# Fitting a nanobody to a Tessaracoccus HPt domain

A lone methionine sits among the leucines and charged side chains of a helical site on the HPt domain-containing protein from Tessaracoccus, our target. The binder is a nanobody, numbered sequentially rather than by an antibody scheme. Every structure and outcome here is a prediction, with no measured affinity behind it.

The target: MSTVPVLDARVLGRLGDDLGDPVLLCTFVDRYADLLQSRIARVEHALAAHDLEDWHDAALSLRTSSAMAGAAALAELVSELQETVEENPLADVAWLCNDKLSSAILELKVLAEETNARLRAFVEGVTERTSRGQSPWSPA

The starting nanobody: EVKLVESGGGLVQPGGSLRLSCAASGSISRILVMGWYRQTPGKQRDLVADIILAGVIFYGDSVKGRFTISRDNTKNTVYLQMNSLKPEDTAVYYCYGQDLFGERYWGQGTQVTVSS

Each round mutates the best design so far, the incumbent. Mutated residues belong to the binder, and the partners they touch belong to the target.

1. What does Asp50→Thr + Ile52→Leu + Phe58→Trp + Arg104→His do? Asp50 and Arg104 form salt bridges with Arg63 and Asp57, Ile52 touches Ala67 and Met68, and Phe58 lies against Arg63 and its surroundings. The result is a far poorer predicted binder. It cannot be placed reliably on the target, so the cause stays open.

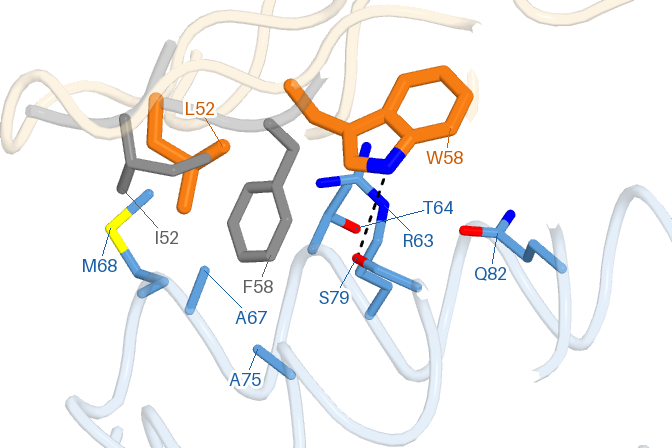
Phe58→Trp and Ile52→Leu near Arg63, Ala67 and Met68, with old side chains gray, new ones orange and target residues blue. The close-ups each come from a single predicted structure, whose polar contacts are dashed; the description keeps to bonds found in a majority of the models.

2. How does Tyr59→Phe + Phe101→Tyr fare? Tyr59 grazes Glu83, and Phe101 rests on Leu24. The modelled interaction gets much weaker. Only hydroxyl groups differ, but no dependable complex emerges to explain the drop.

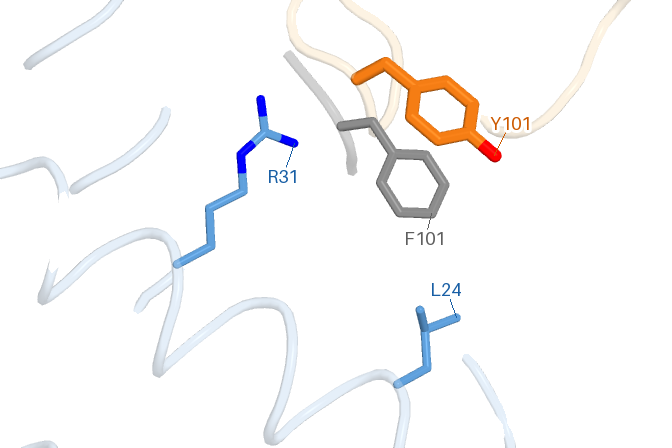
Phe101→Tyr beside Leu24 and Arg31.

3. What about Leu32→Ile + Ile52→Tyr + Leu53→Pro + Leu100→Tyr? The original residues cover a largely nonpolar stretch including Leu15, Leu19, Leu24, Phe28 and Met68. Predicted binding falls sharply. The binding geometry is uncertain and no single mutation can be blamed, so the starting design remains the incumbent.

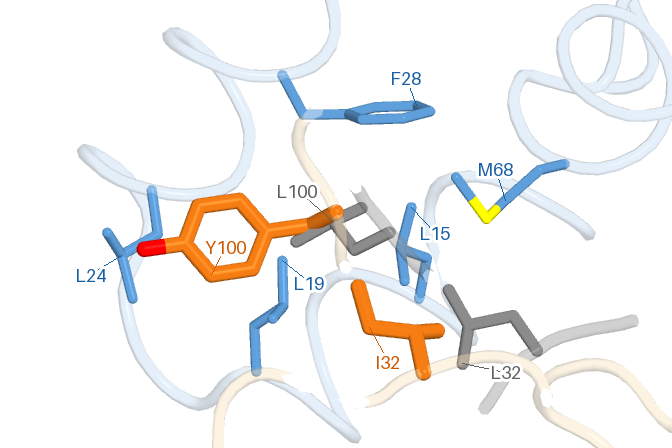
Leu100→Tyr and Leu32→Ile near Leu15, Phe28 and Met68.

4. What happens with Gly102→Asp? This CDR3 glycine has no lasting contact with the target. The mutant is a better predicted binder and becomes the incumbent. Asp102 pairs with Arg31 and Arg39, which apparently outweighs losing the salt bridge from binder Lys64 to Glu83.

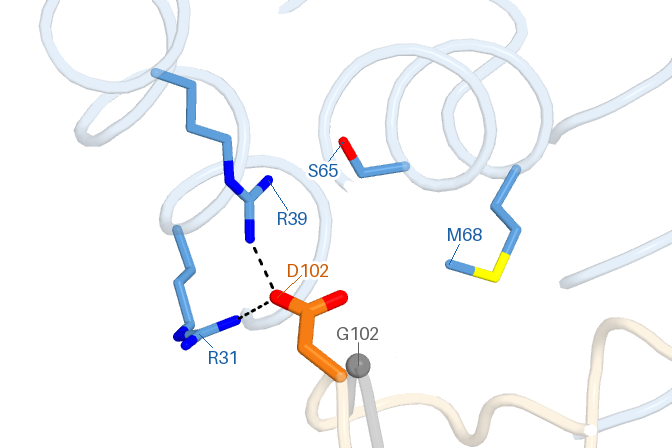
Gly102→Asp with Arg31 and Arg39.

5. Where does Ala54→Gly + Leu100→Ile lead? Ala54 leans on Arg14, and Leu100 on Leu19, Leu24 and Phe28. The modelled interaction gets weaker. Ile100 keeps the same partners while Gly54 hardly reaches Arg14, so the missing methyl group or the altered branching could be responsible.

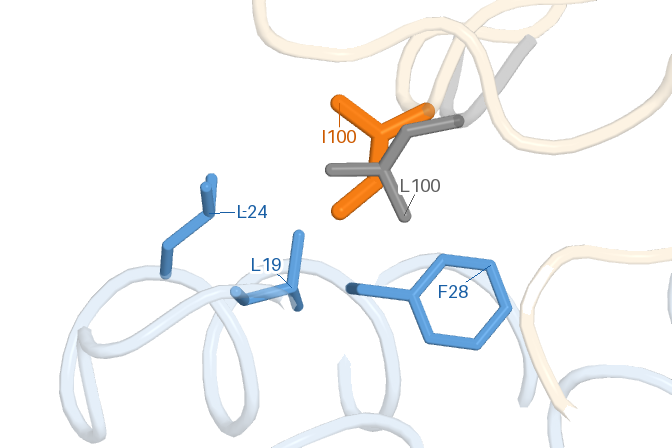
Leu100→Ile among Leu19, Leu24 and Phe28.

6. How about Val56→Ile + Tyr96→Trp + Leu100→Val + Phe101→Lys? Val56 brushes Val11, Tyr96 touches Leu60, Leu100 occupies its hydrophobic patch, and Phe101 skims Leu24 and Arg31. This is a much poorer predicted binder. Ile56 and Trp96 make contact, but Val100 and Lys101 largely let go, probably leaving the patch uncovered.

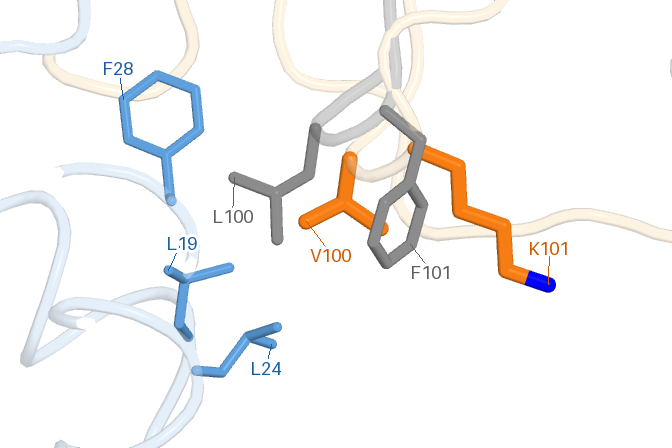
Leu100→Val and Phe101→Lys near Leu19, Leu24 and Phe28.

7. What does Ile52→Leu do alone? Ile52, in CDR2, sits against Ala67 and Met68. The modelled interaction weakens greatly. Leucine keeps Ala67 but loses Met68. The two side chains are isomers, so this spot appears to select for shape as well as hydrophobicity.

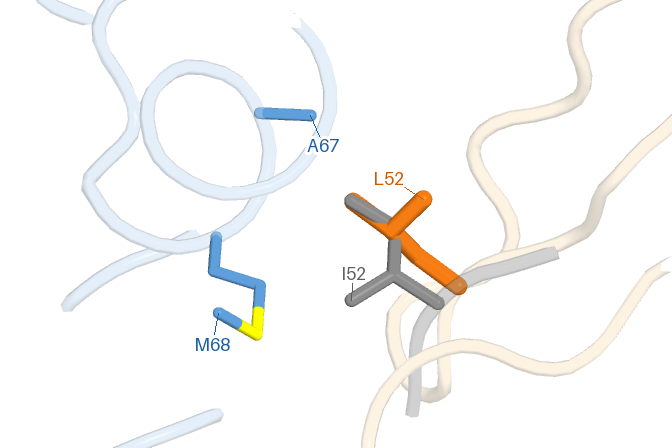
Ile52→Leu beside Ala67 and Met68.

8. What comes of Leu32→Gln + Gln98→Ile? Leu32 touches Met68, and Gln98 hydrogen-bonds to Thr64. The pair gives a far better predicted binder, the new incumbent. Gln32 keeps Met68 and adds a hydrogen bond to Asp18, while Ile98 settles against Leu60 and Thr64. Binder Leu100 and Phe101 engage more fully, though Asp102 loses Arg31. Each new side chain plausibly suits its surroundings, but their contributions cannot be separated.

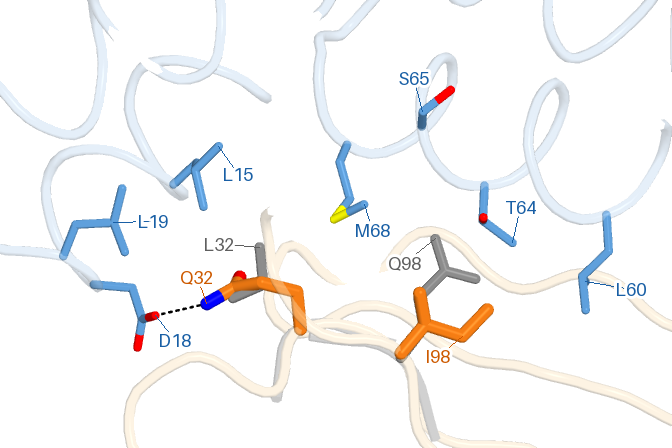
Leu32→Gln and Gln98→Ile with Asp18, Leu60, Thr64 and Met68.

9. How does the target take Leu100→Lys + Phe101→Met? Leu100 contacts Leu15, Leu19, Leu24 and Phe28, and Phe101 contacts Leu24, Phe28 and Arg31. Predicted binding becomes far weaker. Neither replacement holds on to the target, and lysine's charge is likely unwelcome among the leucines.

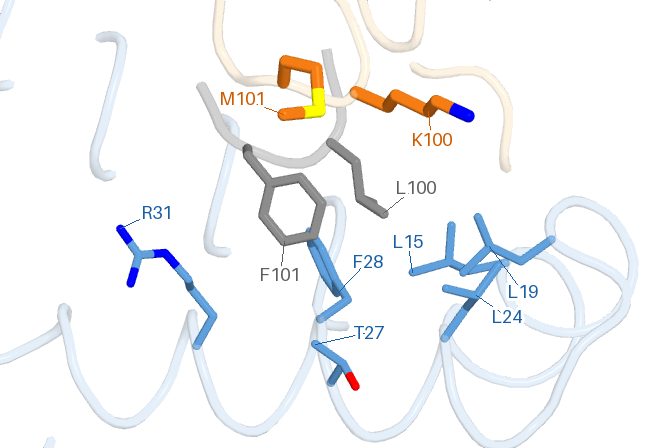
Leu100→Lys and Phe101→Met near Leu15, Leu24 and Phe28.

10. What is the effect of Phe58→Tyr? The ring lies against Arg63 and Ser79. The modelled interaction is essentially unchanged, and the incumbent stays. Tyrosine has the same partners, suggesting that its hydroxyl adds little.

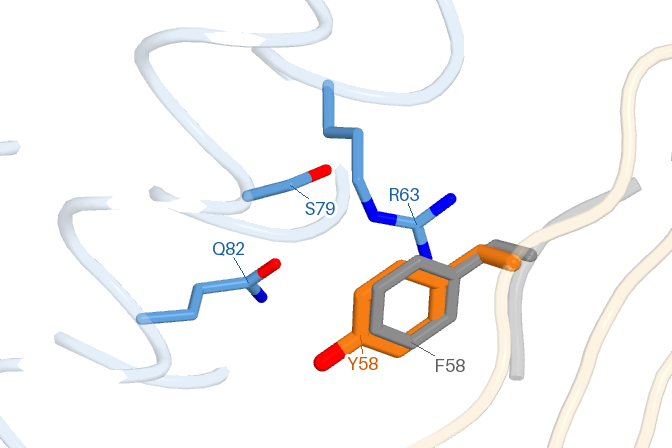
Phe58→Tyr beside Arg63 and Ser79.

11. What follows from Leu53→Lys + Val56→Ile + Asp99→Glu + Arg104→His? Leu53 touches Asp18, Val56 grazes Val11 and Ala67, Asp99 grazes Met68, and Arg104 contacts Asp57 and Leu60. The modelled interaction gets stronger, and this design takes over. Lys53 forms a salt bridge with Asp18, Ile56 fits closer against its partners, and Glu99 stays marginal. His104 keeps Leu60 and hydrogen-bonds to Ser61, while binder Arg45 picks up Asp57. Better charge matching and packing may both contribute.

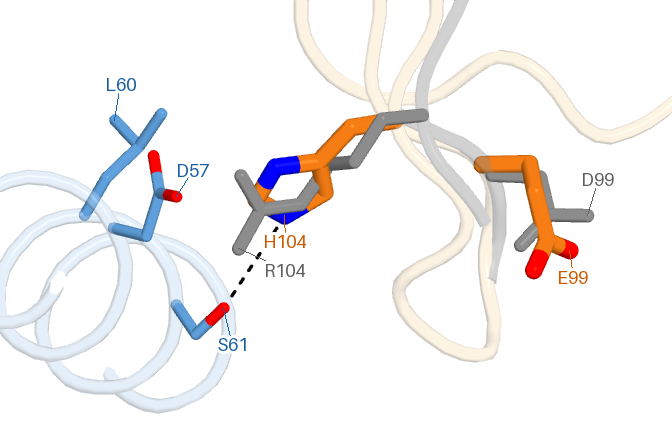
Arg104→His and Asp99→Glu, with Asp57, Leu60 and Ser61.

12. And Ile56→Tyr + Phe58→Trp + Tyr96→Arg + Leu100→Ala? Ile56 rests on Val11 and Ala67, Phe58 on Arg63 and Ser79, Tyr96 on Leu60, and Leu100 on its patch. A poorer predicted binder results. The nanobody shifts and Tyr56 hydrogen-bonds to Asp8, but Arg96 scarcely meets Leu60 and Ala100 retains only Phe28. The lost packing probably outweighs the gains.

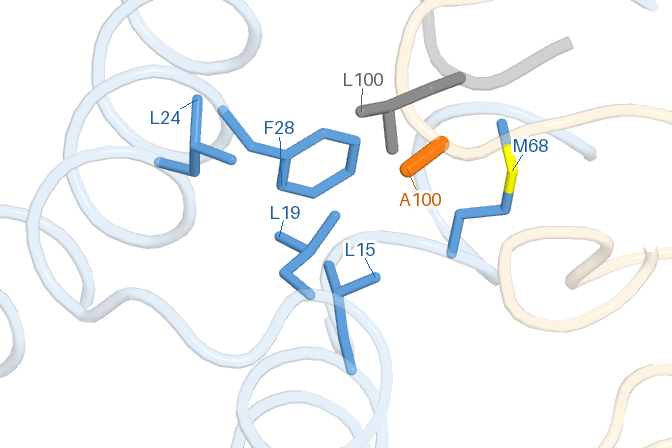
Leu100→Ala near Leu15, Leu19, Leu24 and Phe28.

13. What does Gln32→Trp + Leu100→Val bring? Gln32 hydrogen-bonds to Asp18 and touches Met68, and Leu100 spans the leucines and Phe28. Predicted binding weakens. Trp32 adds Leu15 but gives up the hydrogen bond, and Val100, seemingly too short, reaches only Phe28.

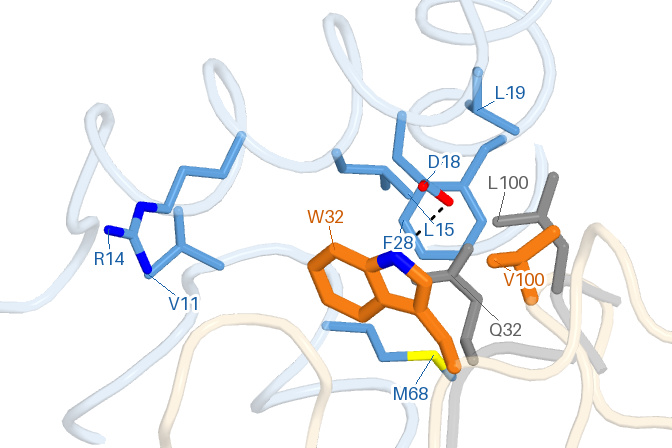
Gln32→Trp and Leu100→Val with Leu15, Asp18 and Phe28.

14. How does Val33→Ile + Lys53→Leu + Ile56→Asp + Leu100→Phe turn out? Val33 touches Thr64 and Met68, Lys53 pairs with Asp18, Ile56 covers Val11 and Ala67, and Leu100 fills its patch. The modelled interaction is much weaker. Ile33 and Phe100 keep their partners, and Asp56 trades its packing for a salt bridge with Arg14. Asp18 loses its polar bonds to binder positions 32 and 53, which may be part of the cost.

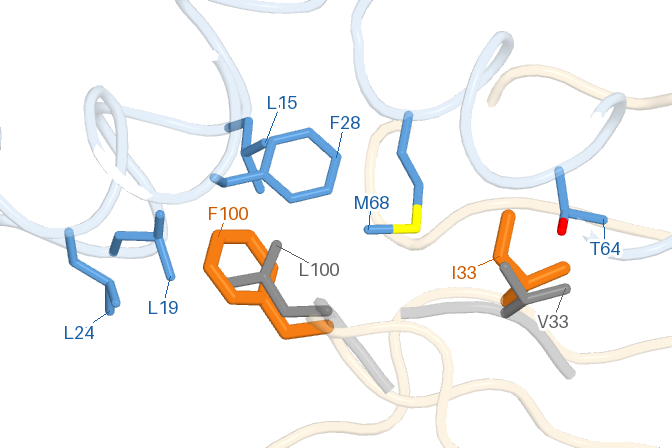
Leu100→Phe and Val33→Ile near Phe28, Thr64 and Met68.

15. What of Arg30→Asn + Val33→Ala + Ile52→Arg + Phe58→Leu? Arg30 lies on Leu24, Val33 and Ile52 both touch Met68, and Phe58 meets Arg63 and Ser79. This makes a far poorer predicted binder. No trustworthy arrangement is found, so disrupted packing around Met68 is only a guess.

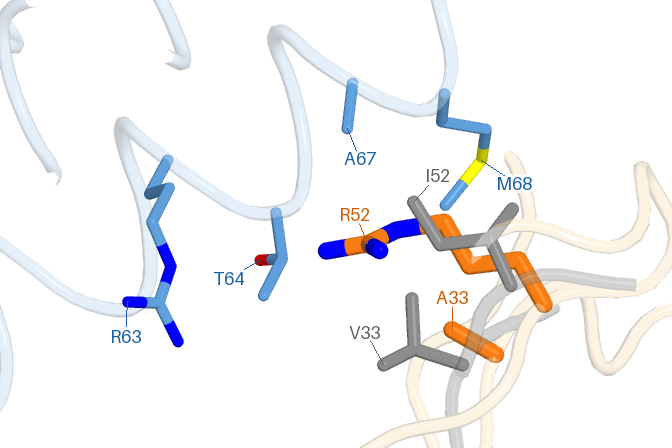
Ile52→Arg and Val33→Ala near Thr64, Ala67 and Met68.

16. Where does Ile52→Trp + Lys53→Arg + Phe58→Thr + His104→Asn leave things? The current partners are Ala67 and Met68 for Ile52, Asp18 for Lys53, Arg63 and Ser79 for Phe58, and Leu60 and Ser61 for His104. The modelled interaction weakens sharply. Arg53 preserves the salt bridge and Trp52 adds Val11, but Thr58 disengages and Asn104 nearly does. The nanobody shifts, perhaps to accommodate the bulky tryptophan.

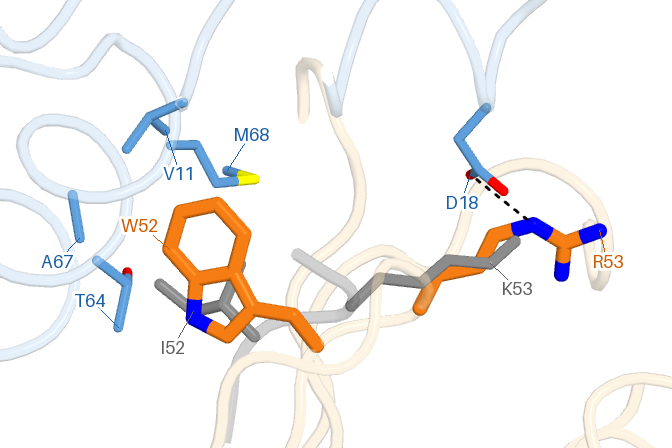
Ile52→Trp and Lys53→Arg with Val11, Asp18 and Met68.

17. What does Tyr96→Leu change? Tyr96 rests against Leu60. Predicted binding holds about level, and the incumbent is kept. Leu96 touches the same residue, joined by binder Tyr37, so an aromatic ring seems optional at position 96.

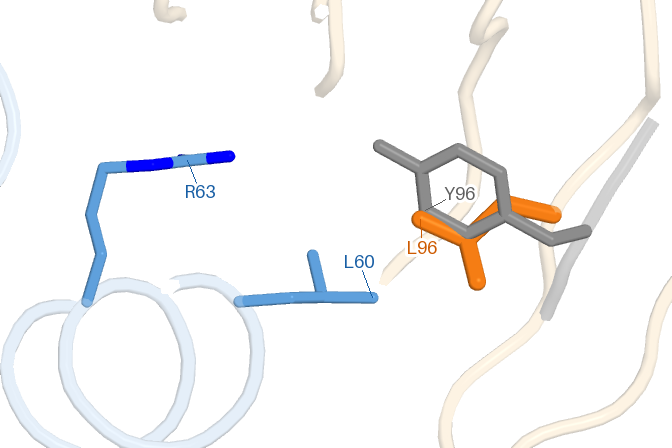
Tyr96→Leu beside Leu60 and Arg63.

18. How does Leu100→Ser + Phe101→Tyr play out? Leu100 sits in its patch, with Phe101 against Leu24, Thr27, Phe28 and Arg31. The mutant is a much poorer predicted binder. Ser100 only brushes Phe28 and Met68, and Tyr101 makes no stable contact. These more polar side chains probably suit the greasy surface badly.

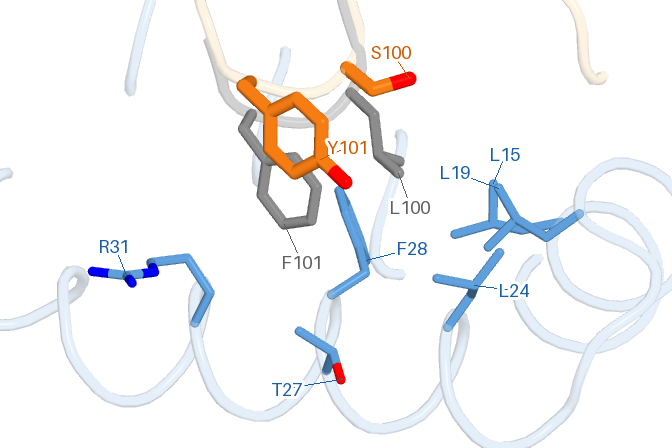
Leu100→Ser and Phe101→Tyr near Leu24, Thr27 and Phe28.

The best design comes from round 11 and is a far better predicted binder than the start, with a confidently modelled interface. It carries Leu32→Gln + Leu53→Lys + Val56→Ile + Gln98→Ile + Asp99→Glu + Gly102→Asp + Arg104→His.

Its sequence: EVKLVESGGGLVQPGGSLRLSCAASGSISRIQVMGWYRQTPGKQRDLVADIIKAGIIFYGDSVKGRFTISRDNTKNTVYLQMNSLKPEDTAVYYCYGIELFDEHYWGQGTQVTVSS

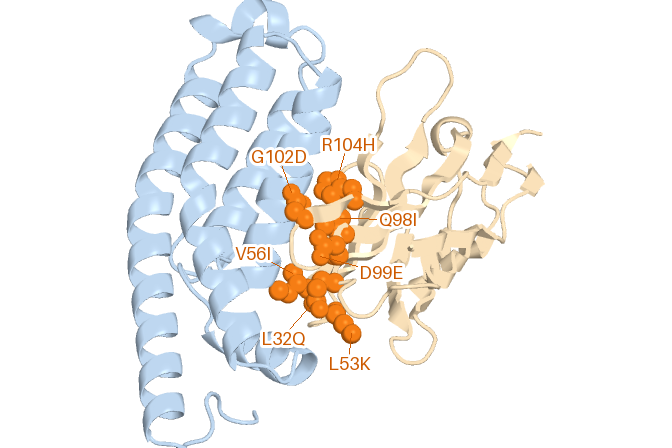
The final complex, with the target pale blue, the binder pale orange and side chains that differ from the start as orange spheres.

So what does this target want? The predictions favor closely fitted hydrophobic side chains: binder Leu100 and Phe101 over the target's leucines and Phe28, Ile52 against Ala67 and Met68, Ile56 by Val11, and Ile98 on Leu60 and Thr64. Around these they favor complementary polar groups, with Gln32 and Lys53 facing Asp18, Asp102 facing Arg39, and His104 meeting Ser61. Apart from Asp102 and Ile52, these preferences rest on combined mutations.

Position 58 accepts phenylalanine or tyrosine, and position 96 tyrosine or leucine. The predictions argue against replacing Ile52, even with leucine, against shrinking position 100 or adding polarity at 100 and 101, and against leaving Asp18 without a polar partner.